The starting design was a 66-residue helical minibinder that lay against several strands and an adjoining loop of LolB, an outer-membrane lipoprotein from Pseudomonadota. None of the binders here was made or tested, and all structures and effects on binding are predictions.

Target sequence: MRLRFSLLLTVSLLAGCASAPPATLQHRDNIRDFSLEGRFALRVAMPDQAPQSSGGRLSWTHRNRSDRVLLSSPLGYGLAEIETTPELSRLRTAEGKQSESTDPDTLIEEVTGQRLPVTRMPAWLLGRSGGKAQIFNDPIGRPGKLLEDGWQVDYTYDDEAPAALPSRLNISRDGEIELKLRIEEWKETP

Starting binder: SGEYRRYLHENYGVDPAVFDRPGDPDDEPFRQAAIQGLRELLAEATDPEDIRYLREAIEYLEAASQ

Co-folded model of the target and the binder:
Amino acid sequence: MRLRFSLLLTVSLLAGCASAPPATLQHRDNIRDFSLEGRFALRVAMPDQAPQSSGGRLSWTHRNRSDRVLLSSPLGYGLAEIETTPELSRLRTAEGKQSESTDPDTLIEEVTGQRLPVTRMPAWLLGRSGGKAQIFNDPIGRPGKLLEDGWQVDYTYDDEAPAALPSRLNISRDGEIELKLRIEEWKETP
Amino acid sequence: SGEYRRYLHENYGVDPAVFDRPGDPDDEPFRQAAIQGLRELLAEATDPEDIRYLREAIEYLEAASQ
Repeated sequence: MRLRFSLLLTVSLLAGCASAPPATLQHRDNIRDFSLEGRFALRVAMPDQAPQSSGGRLSWTHRNRSDRVLLSSPLGYGLAEIETTPELSRLRTAEGKQSESTDPDTLIEEVTGQRLPVTRMPAWLLGRSGGKAQIFNDPIGRPGKLLEDGWQVDYTYDDEAPAALPSRLNISRDGEIELKLRIEEWKETP
Repeated sequence: SGEYRRYLHENYGVDPAVFDRPGDPDDEPFRQAAIQGLRELLAEATDPEDIRYLREAIEYLEAASQ
């Protein structure tokens, strides 16, 4: 399957010196909506089975309490799209399969083979919690590690700024599931 | 050099950006996922030219894993 979006890099020319800064300049705590592009690698090491690895590319848009997640193969062709709202989630695959669920974690399981905590990930991507997390900061006050619901998230930053967004997340559970994200681009959506 | 990027894009839809960051140790898991994807294509390939370019691409990424 070829997904052809014209690269809509309309260069927002920097004609307006007094304009509000783009999303990459806002403090992480003020971001409400975002998009990102990156890669993922999933490793599953269950005791009774040979270790399994898979990976690919990831496009994530979080807007108005809704999410659109596009998963692509490691070679770049599209595999699946998951769209969520607070009420309903939908999966579409490259083969034409469609599924619905009120629990998006079951849809990600259909694609990845693992029940991953998709509903928590918009908050975790921004270094935030839904309320019960333990968050341990790095030396300059940014989230470095988050523990929530049996999951551990380890953060890495390419930028030294206190407001920087993470460039890598390592999301793991029980030494059995490890999901590594490399975020290559962050965008704030209006 | 690099002909496999265009060839695999045109014949398999492989995104050439897969090959862009060789040698970064932090990219190793993602590089291994790409190698596995190429090996799966190689396992099904029968055209000698496909096989040659798939092997070249794999060799390139494997060299970057050092």

The binder's second helix laid F30 across the target's strands and A33 against target G55 and P74. Binder V14, V18, L38 and L41 gathered around L75 in the target's loop. Nearby, binder D15, D26 and D27 formed salt bridges with target arginines.

The first edit, R21E, changed a binder loop arginine that paired with target E184 and also sat near target R39. Predicted binding improved greatly, and this design became the parent sequence, the base for further edits. The glutamate formed a salt bridge with target R39, while binder D27 settled against target R182 and binder D26 lost its bridge to target R168. Taking a positive charge away from this arginine-rich surface probably relieved repulsion.

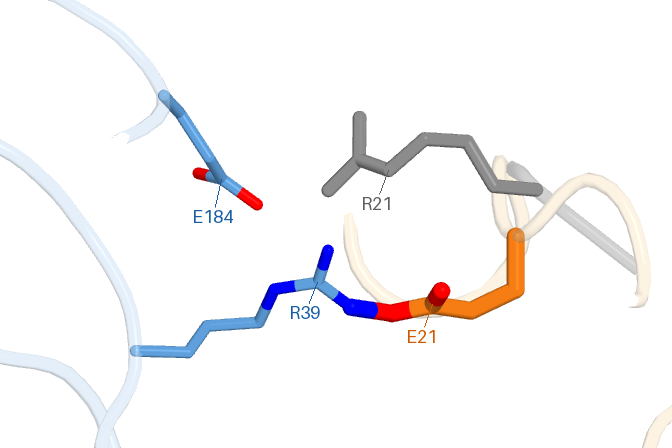
R21E near target R39 and E184, with the old side chain in gray, the new one in orange and target residues in blue. The close-ups each come from a single predicted structure, whose polar contacts are dashed; the description keeps to bonds found in a majority of the models.

G37W put a tryptophan in the second helix, where the glycine had only grazed target L75. The edit reduced predicted binding and was dropped. The indole reached target S73, P74, L75, Y77 and L79, but binder L41 lost contact with L75. The ring may have gained its contacts by disturbing the existing fit around that leucine.

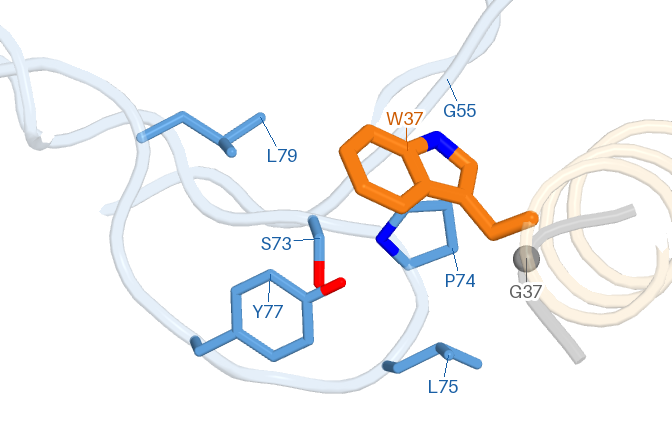
G37W with target S73, P74, L75, Y77 and L79.

Next, E21K replaced the loop glutamate that bridged to target R39. Predicted binding fell far below that of the parent sequence. The lysine sat close to the positive charge of target R182, and binder D27 no longer lay snugly against that arginine. New salt bridges from binder D24 to target R182 and from binder D26 to target R168 evidently did not compensate, which again suggested that a positive charge was unwelcome at position 21.

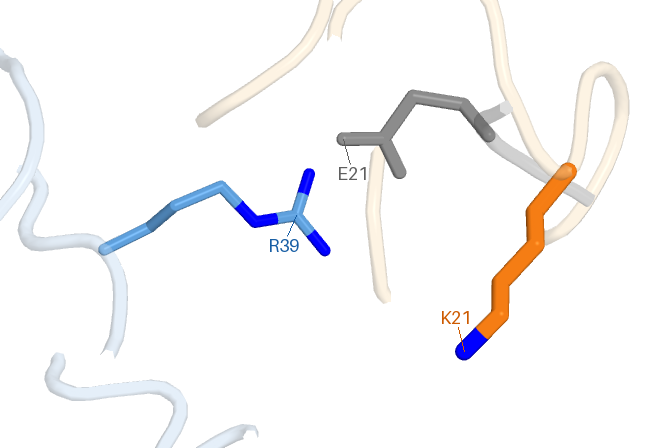
E21K beside target R39.

F30Y added a hydroxyl to the second-helix ring that rested on target R39, F40, A41, K180, L181 and R182. The result was a large reduction in predicted binding. The tyrosine made a hydrogen bond to the backbone of target R182 but gave up K180 and L181. In this model the ring may have shifted, trading some of its fit for a polar contact.

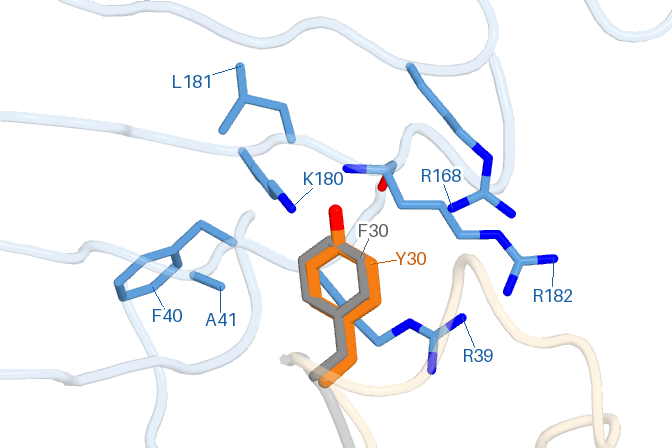
F30Y among target R39, F40, A41, K180, L181 and R182.

In the same helix, D27H replaced an aspartate that formed salt bridges with target R168 and R182. Predicted binding was sharply reduced. The binder could not be placed reliably on the target, so the histidine's contacts were unknown. A mostly neutral ring would be a poor substitute for a carboxylate between arginines, making the lost charge a likely cause.

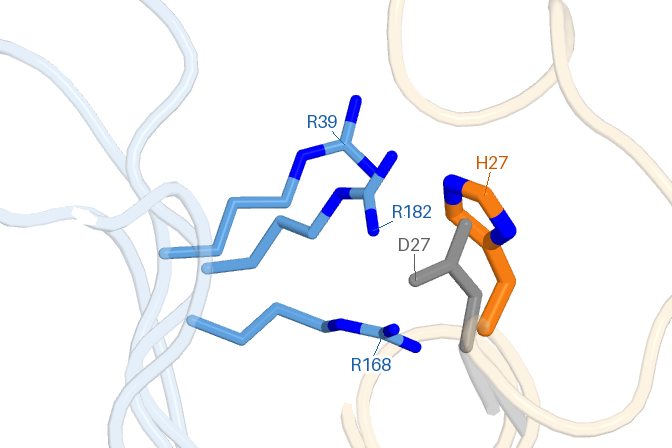
D27H with target R39, R168 and R182.

V18W enlarged a binder loop valine that touched target L75. This design had much weaker predicted binding than the parent sequence. The tryptophan lay against target R39 and P74 instead of L75 and formed a hydrogen bond to the P74 backbone. Its bulk may have crowded the space near R39, which binder E21 and F30 also contacted.

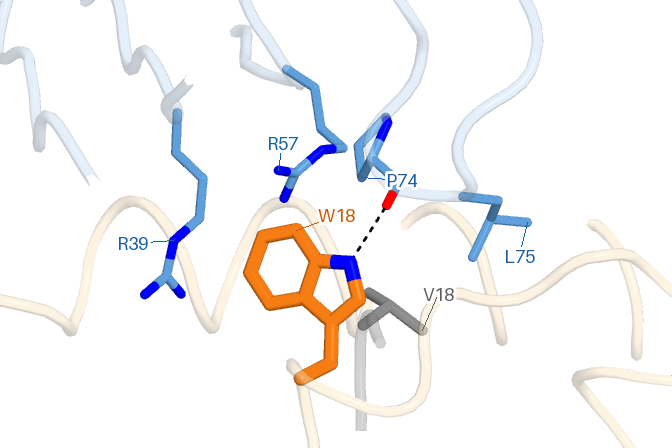
V18W near target R39, R57, P74 and L75.

Another of the residues around target L75 changed in L41W, an edit in the second helix. Predicted binding was reduced. The tryptophan still touched L75, but the backbone hydrogen bond between binder D15 and that target residue disappeared. The larger side chain plausibly nudged the binder and target loops out of alignment.

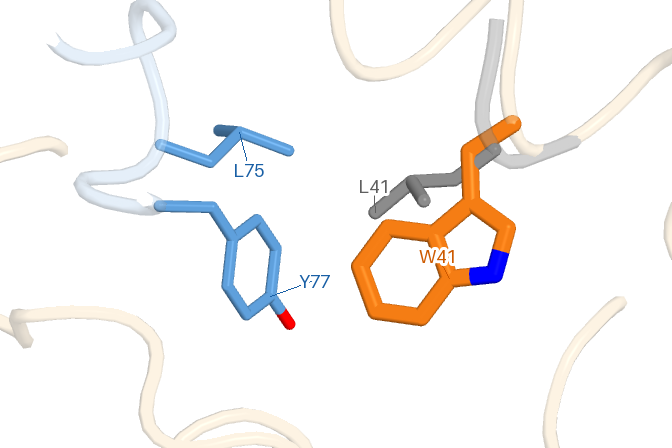
L41W with target L75 and Y77, the old binder overlaid on the new pose.

A64L lay in the binder's third helix, where the alanine had no consistent contact with the target. It improved predicted binding and joined R21E in the parent sequence. The leucine made no consistent contact either, so the interface did not explain the gain. An effect on the binder's own fold was one possibility.

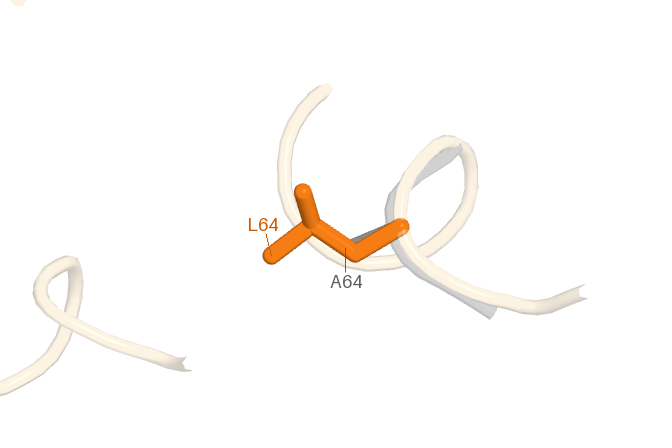
A64L, with the old binder overlaid on the new pose and no target residue close enough to draw.

F30W went back to the phenylalanine, which now lay over target R39, F40, A41, K180 and R182. With tryptophan there, predicted binding declined. The new ring kept R39 but left the others for target G56 and P74, making a hydrogen bond to the G56 backbone. A backbone hydrogen bond from binder A17 to target R39 was also lost. The indole seemed too large for the phenylalanine's seat on the strands.

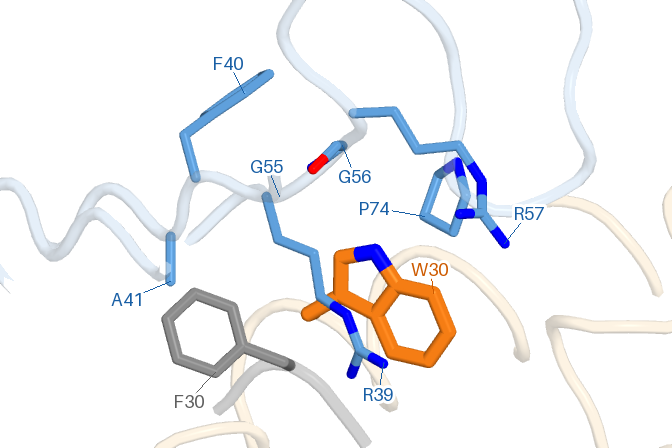
F30W among target R39, F40, A41, G56 and P74.

E21M put a neutral side chain in place of the loop glutamate, by then paired with both R39 and R182 of the target. Predicted binding was essentially unchanged, and the parent sequence kept E21. Methionine rested against R39 with no salt bridge. Taken with the arginine and lysine results, this suggested that avoiding a positive charge here mattered more than supplying a negative one.

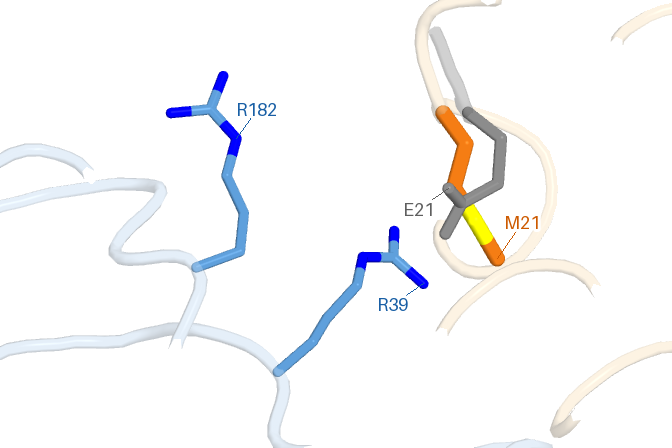
E21M beside target R39 and R182.

V18I added a single carbon to the loop valine next to target L75. It made no clear difference to predicted binding and was not carried forward. Isoleucine kept the L75 contact, although the backbone hydrogen bond from binder A17 to target R39 was lost. The position apparently had room for a slightly larger aliphatic group, though not for a tryptophan.

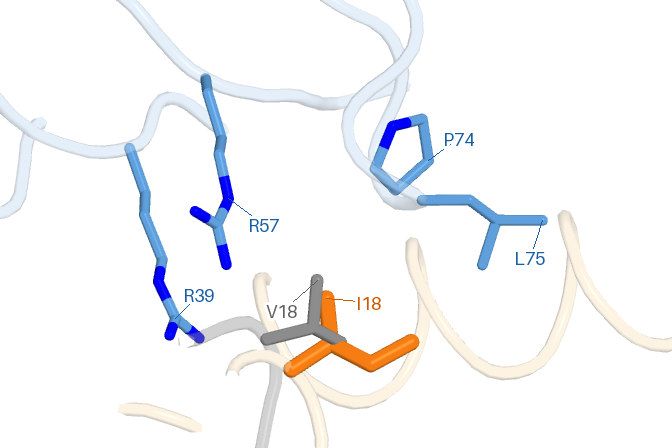
V18I near target R39, R57, P74 and L75.

F30Y then came up again, this time with A64L present and the phenylalanine touching target R39, F40, A41, K180 and R182. Predicted binding stayed about level, and F30 was retained. The tyrosine kept all those contacts while forming a hydrogen bond to the R182 backbone, and binder D26 gained a backbone hydrogen bond to target R168. Holding on to K180 may be why the edit was tolerated this time, though the contacts did not show how A64L could have made that difference.

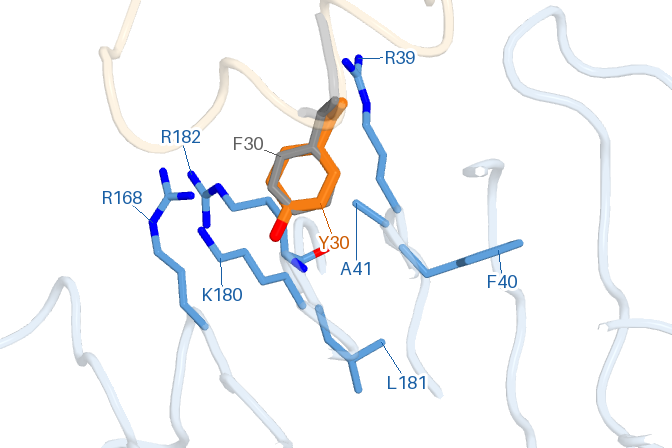
F30Y with target R39, F40, A41, R168, K180 and R182.

A34G removed a second-helix methyl group that lightly brushed target P74 and L75. Predicted binding improved, so the edit entered the parent sequence. The glycine made equally faint contact with those residues, and binder V18 lost its contact with L75. These changes did not account for the gain, although a smaller residue might have let the helix settle more comfortably against the target loop.

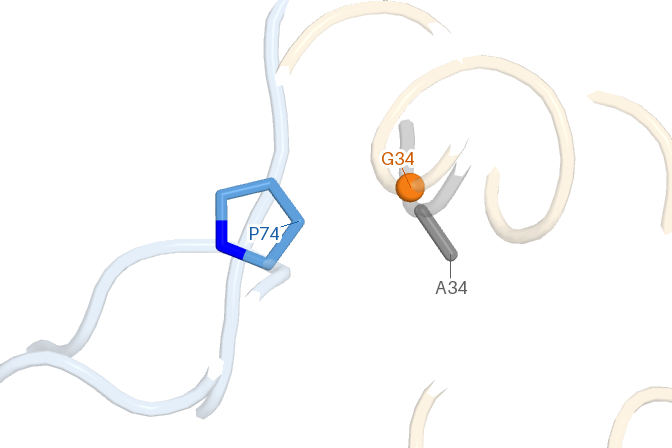
A34G next to target P74.

P29L replaced a proline early in the second helix that only just reached target A41 and K180. A steep drop in predicted binding followed. Leucine made fuller contact with both, but the binder lost backbone hydrogen bonds from Y12 to target Y77 and from A17 to target R39, along with the close fit of D15 against target R57. A local gain seemed to have come at the expense of the wider interface.

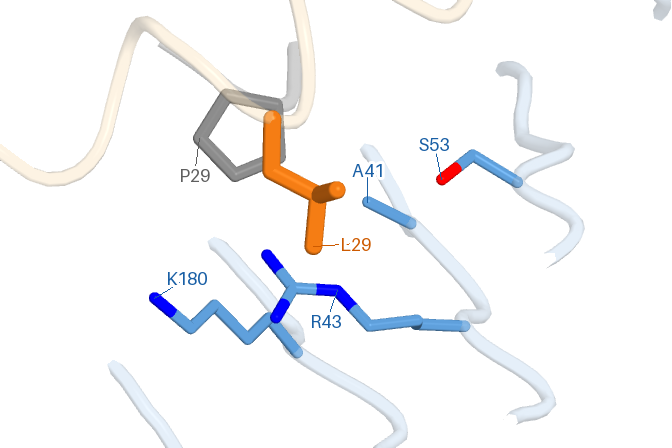
P29L with target A41, R43, S53 and K180.

L38K swapped a second-helix leucine that sat against target L75 for a lysine. The edit greatly reduced predicted binding, and no dependable arrangement of the complex emerged. With no new contacts to inspect, the likeliest reading was that a charge disrupted the hydrophobic cluster around L75, and perhaps the binder's own core as well.

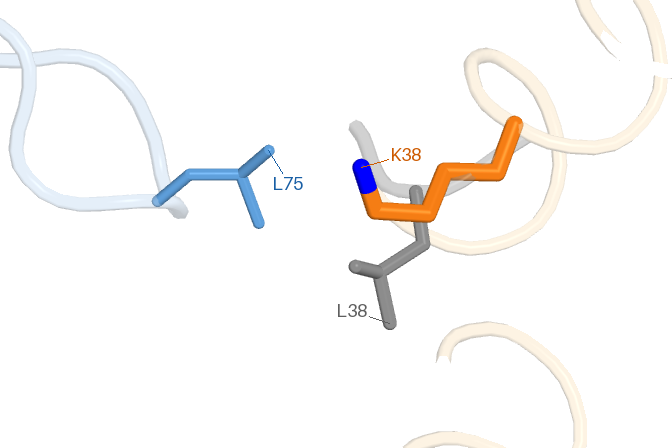
L38K beside target L75, with the variant overlaid on the earlier design's pose.

P29E placed a glutamate at the proline that skimmed target A41 and K180. Relative to the parent sequence, predicted binding was much reduced. The glutamate lay against K180 and formed a salt bridge with it, but also approached the negative charge of target E178. That repulsion may have contributed. Since neutral leucine fared badly too, the shared cause was more plausibly the loss of proline's compact shape or its restraint on the backbone.

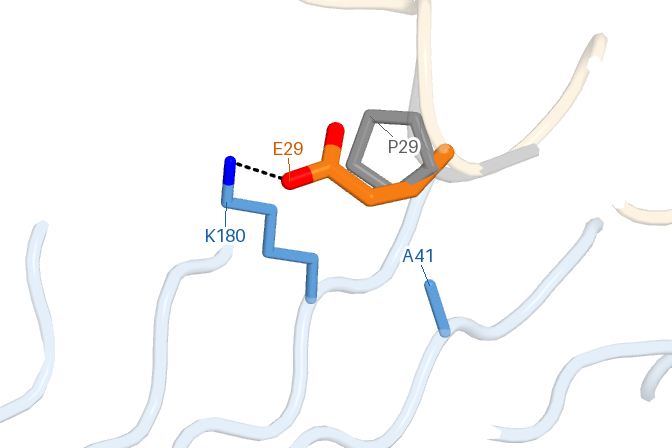
P29E near target A41 and K180.

D27T exchanged the second-helix aspartate that bridged target R168 and R182 for a small, neutral threonine. Predicted binding dropped by a wide margin. Threonine hardly reached R182, and the losses spread to the binder's loop: E21 no longer bridged to target R182, A17 lost its hydrogen bond to target R39, and D15 eased away from target R57. A new bridge from binder D26 to target R168 did not make up for this. As with histidine, the result pointed to a need for negative charge at position 27.

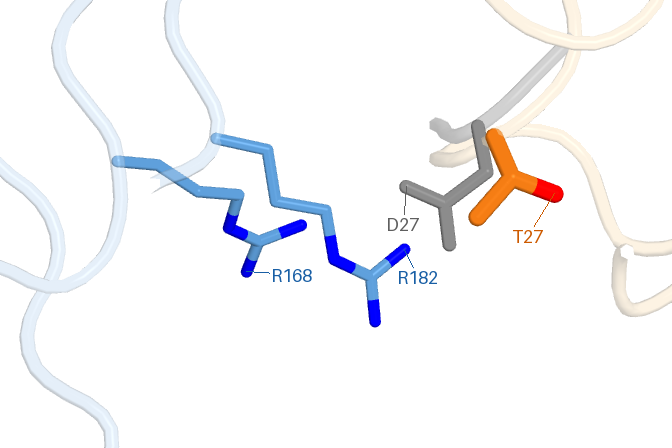
D27T with target R168 and R182.

The best design overall carried R21E, A34G and A64L. Its predicted binding was greatly improved over the start, and its interface was modelled with confidence.

Final binder: SGEYRRYLHENYGVDPAVFDEPGDPDDEPFRQAGIQGLRELLAEATDPEDIRYLREAIEYLEALSQ

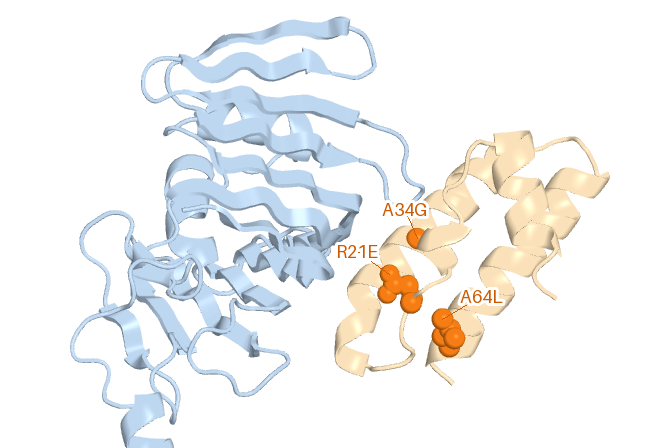
The final complex, with the target in pale blue, the binder in pale orange and the side chains that differ from the start as orange spheres.

Taken together, the predictions favor a binder that meets LolB's arginines with acidic side chains. Binder D27, paired with target R168 and R182, tolerated neither substitution, and binder D15, which was never edited, paired with target R57. Position 21 can be glutamate or methionine, but arginine and lysine are best avoided. On the target's strands, the favored residue at binder position 30 is phenylalanine, with proline just before it. Tyrosine at best matched phenylalanine, and tryptophan fell short.

Around target L75, the predictions favor moderately sized aliphatic residues, as at binder V14, L38 and L41, with valine or isoleucine at 18 and room for the backbone hydrogen bonds of Y12, D15 and A17. They prefer glycine at 34 and 37 to the alternatives tried, and leucine at 64 for reasons the contacts leave open. They disfavor lysine at 38 and tryptophan at 18, 37 or 41, even where the larger ring touches more of the target.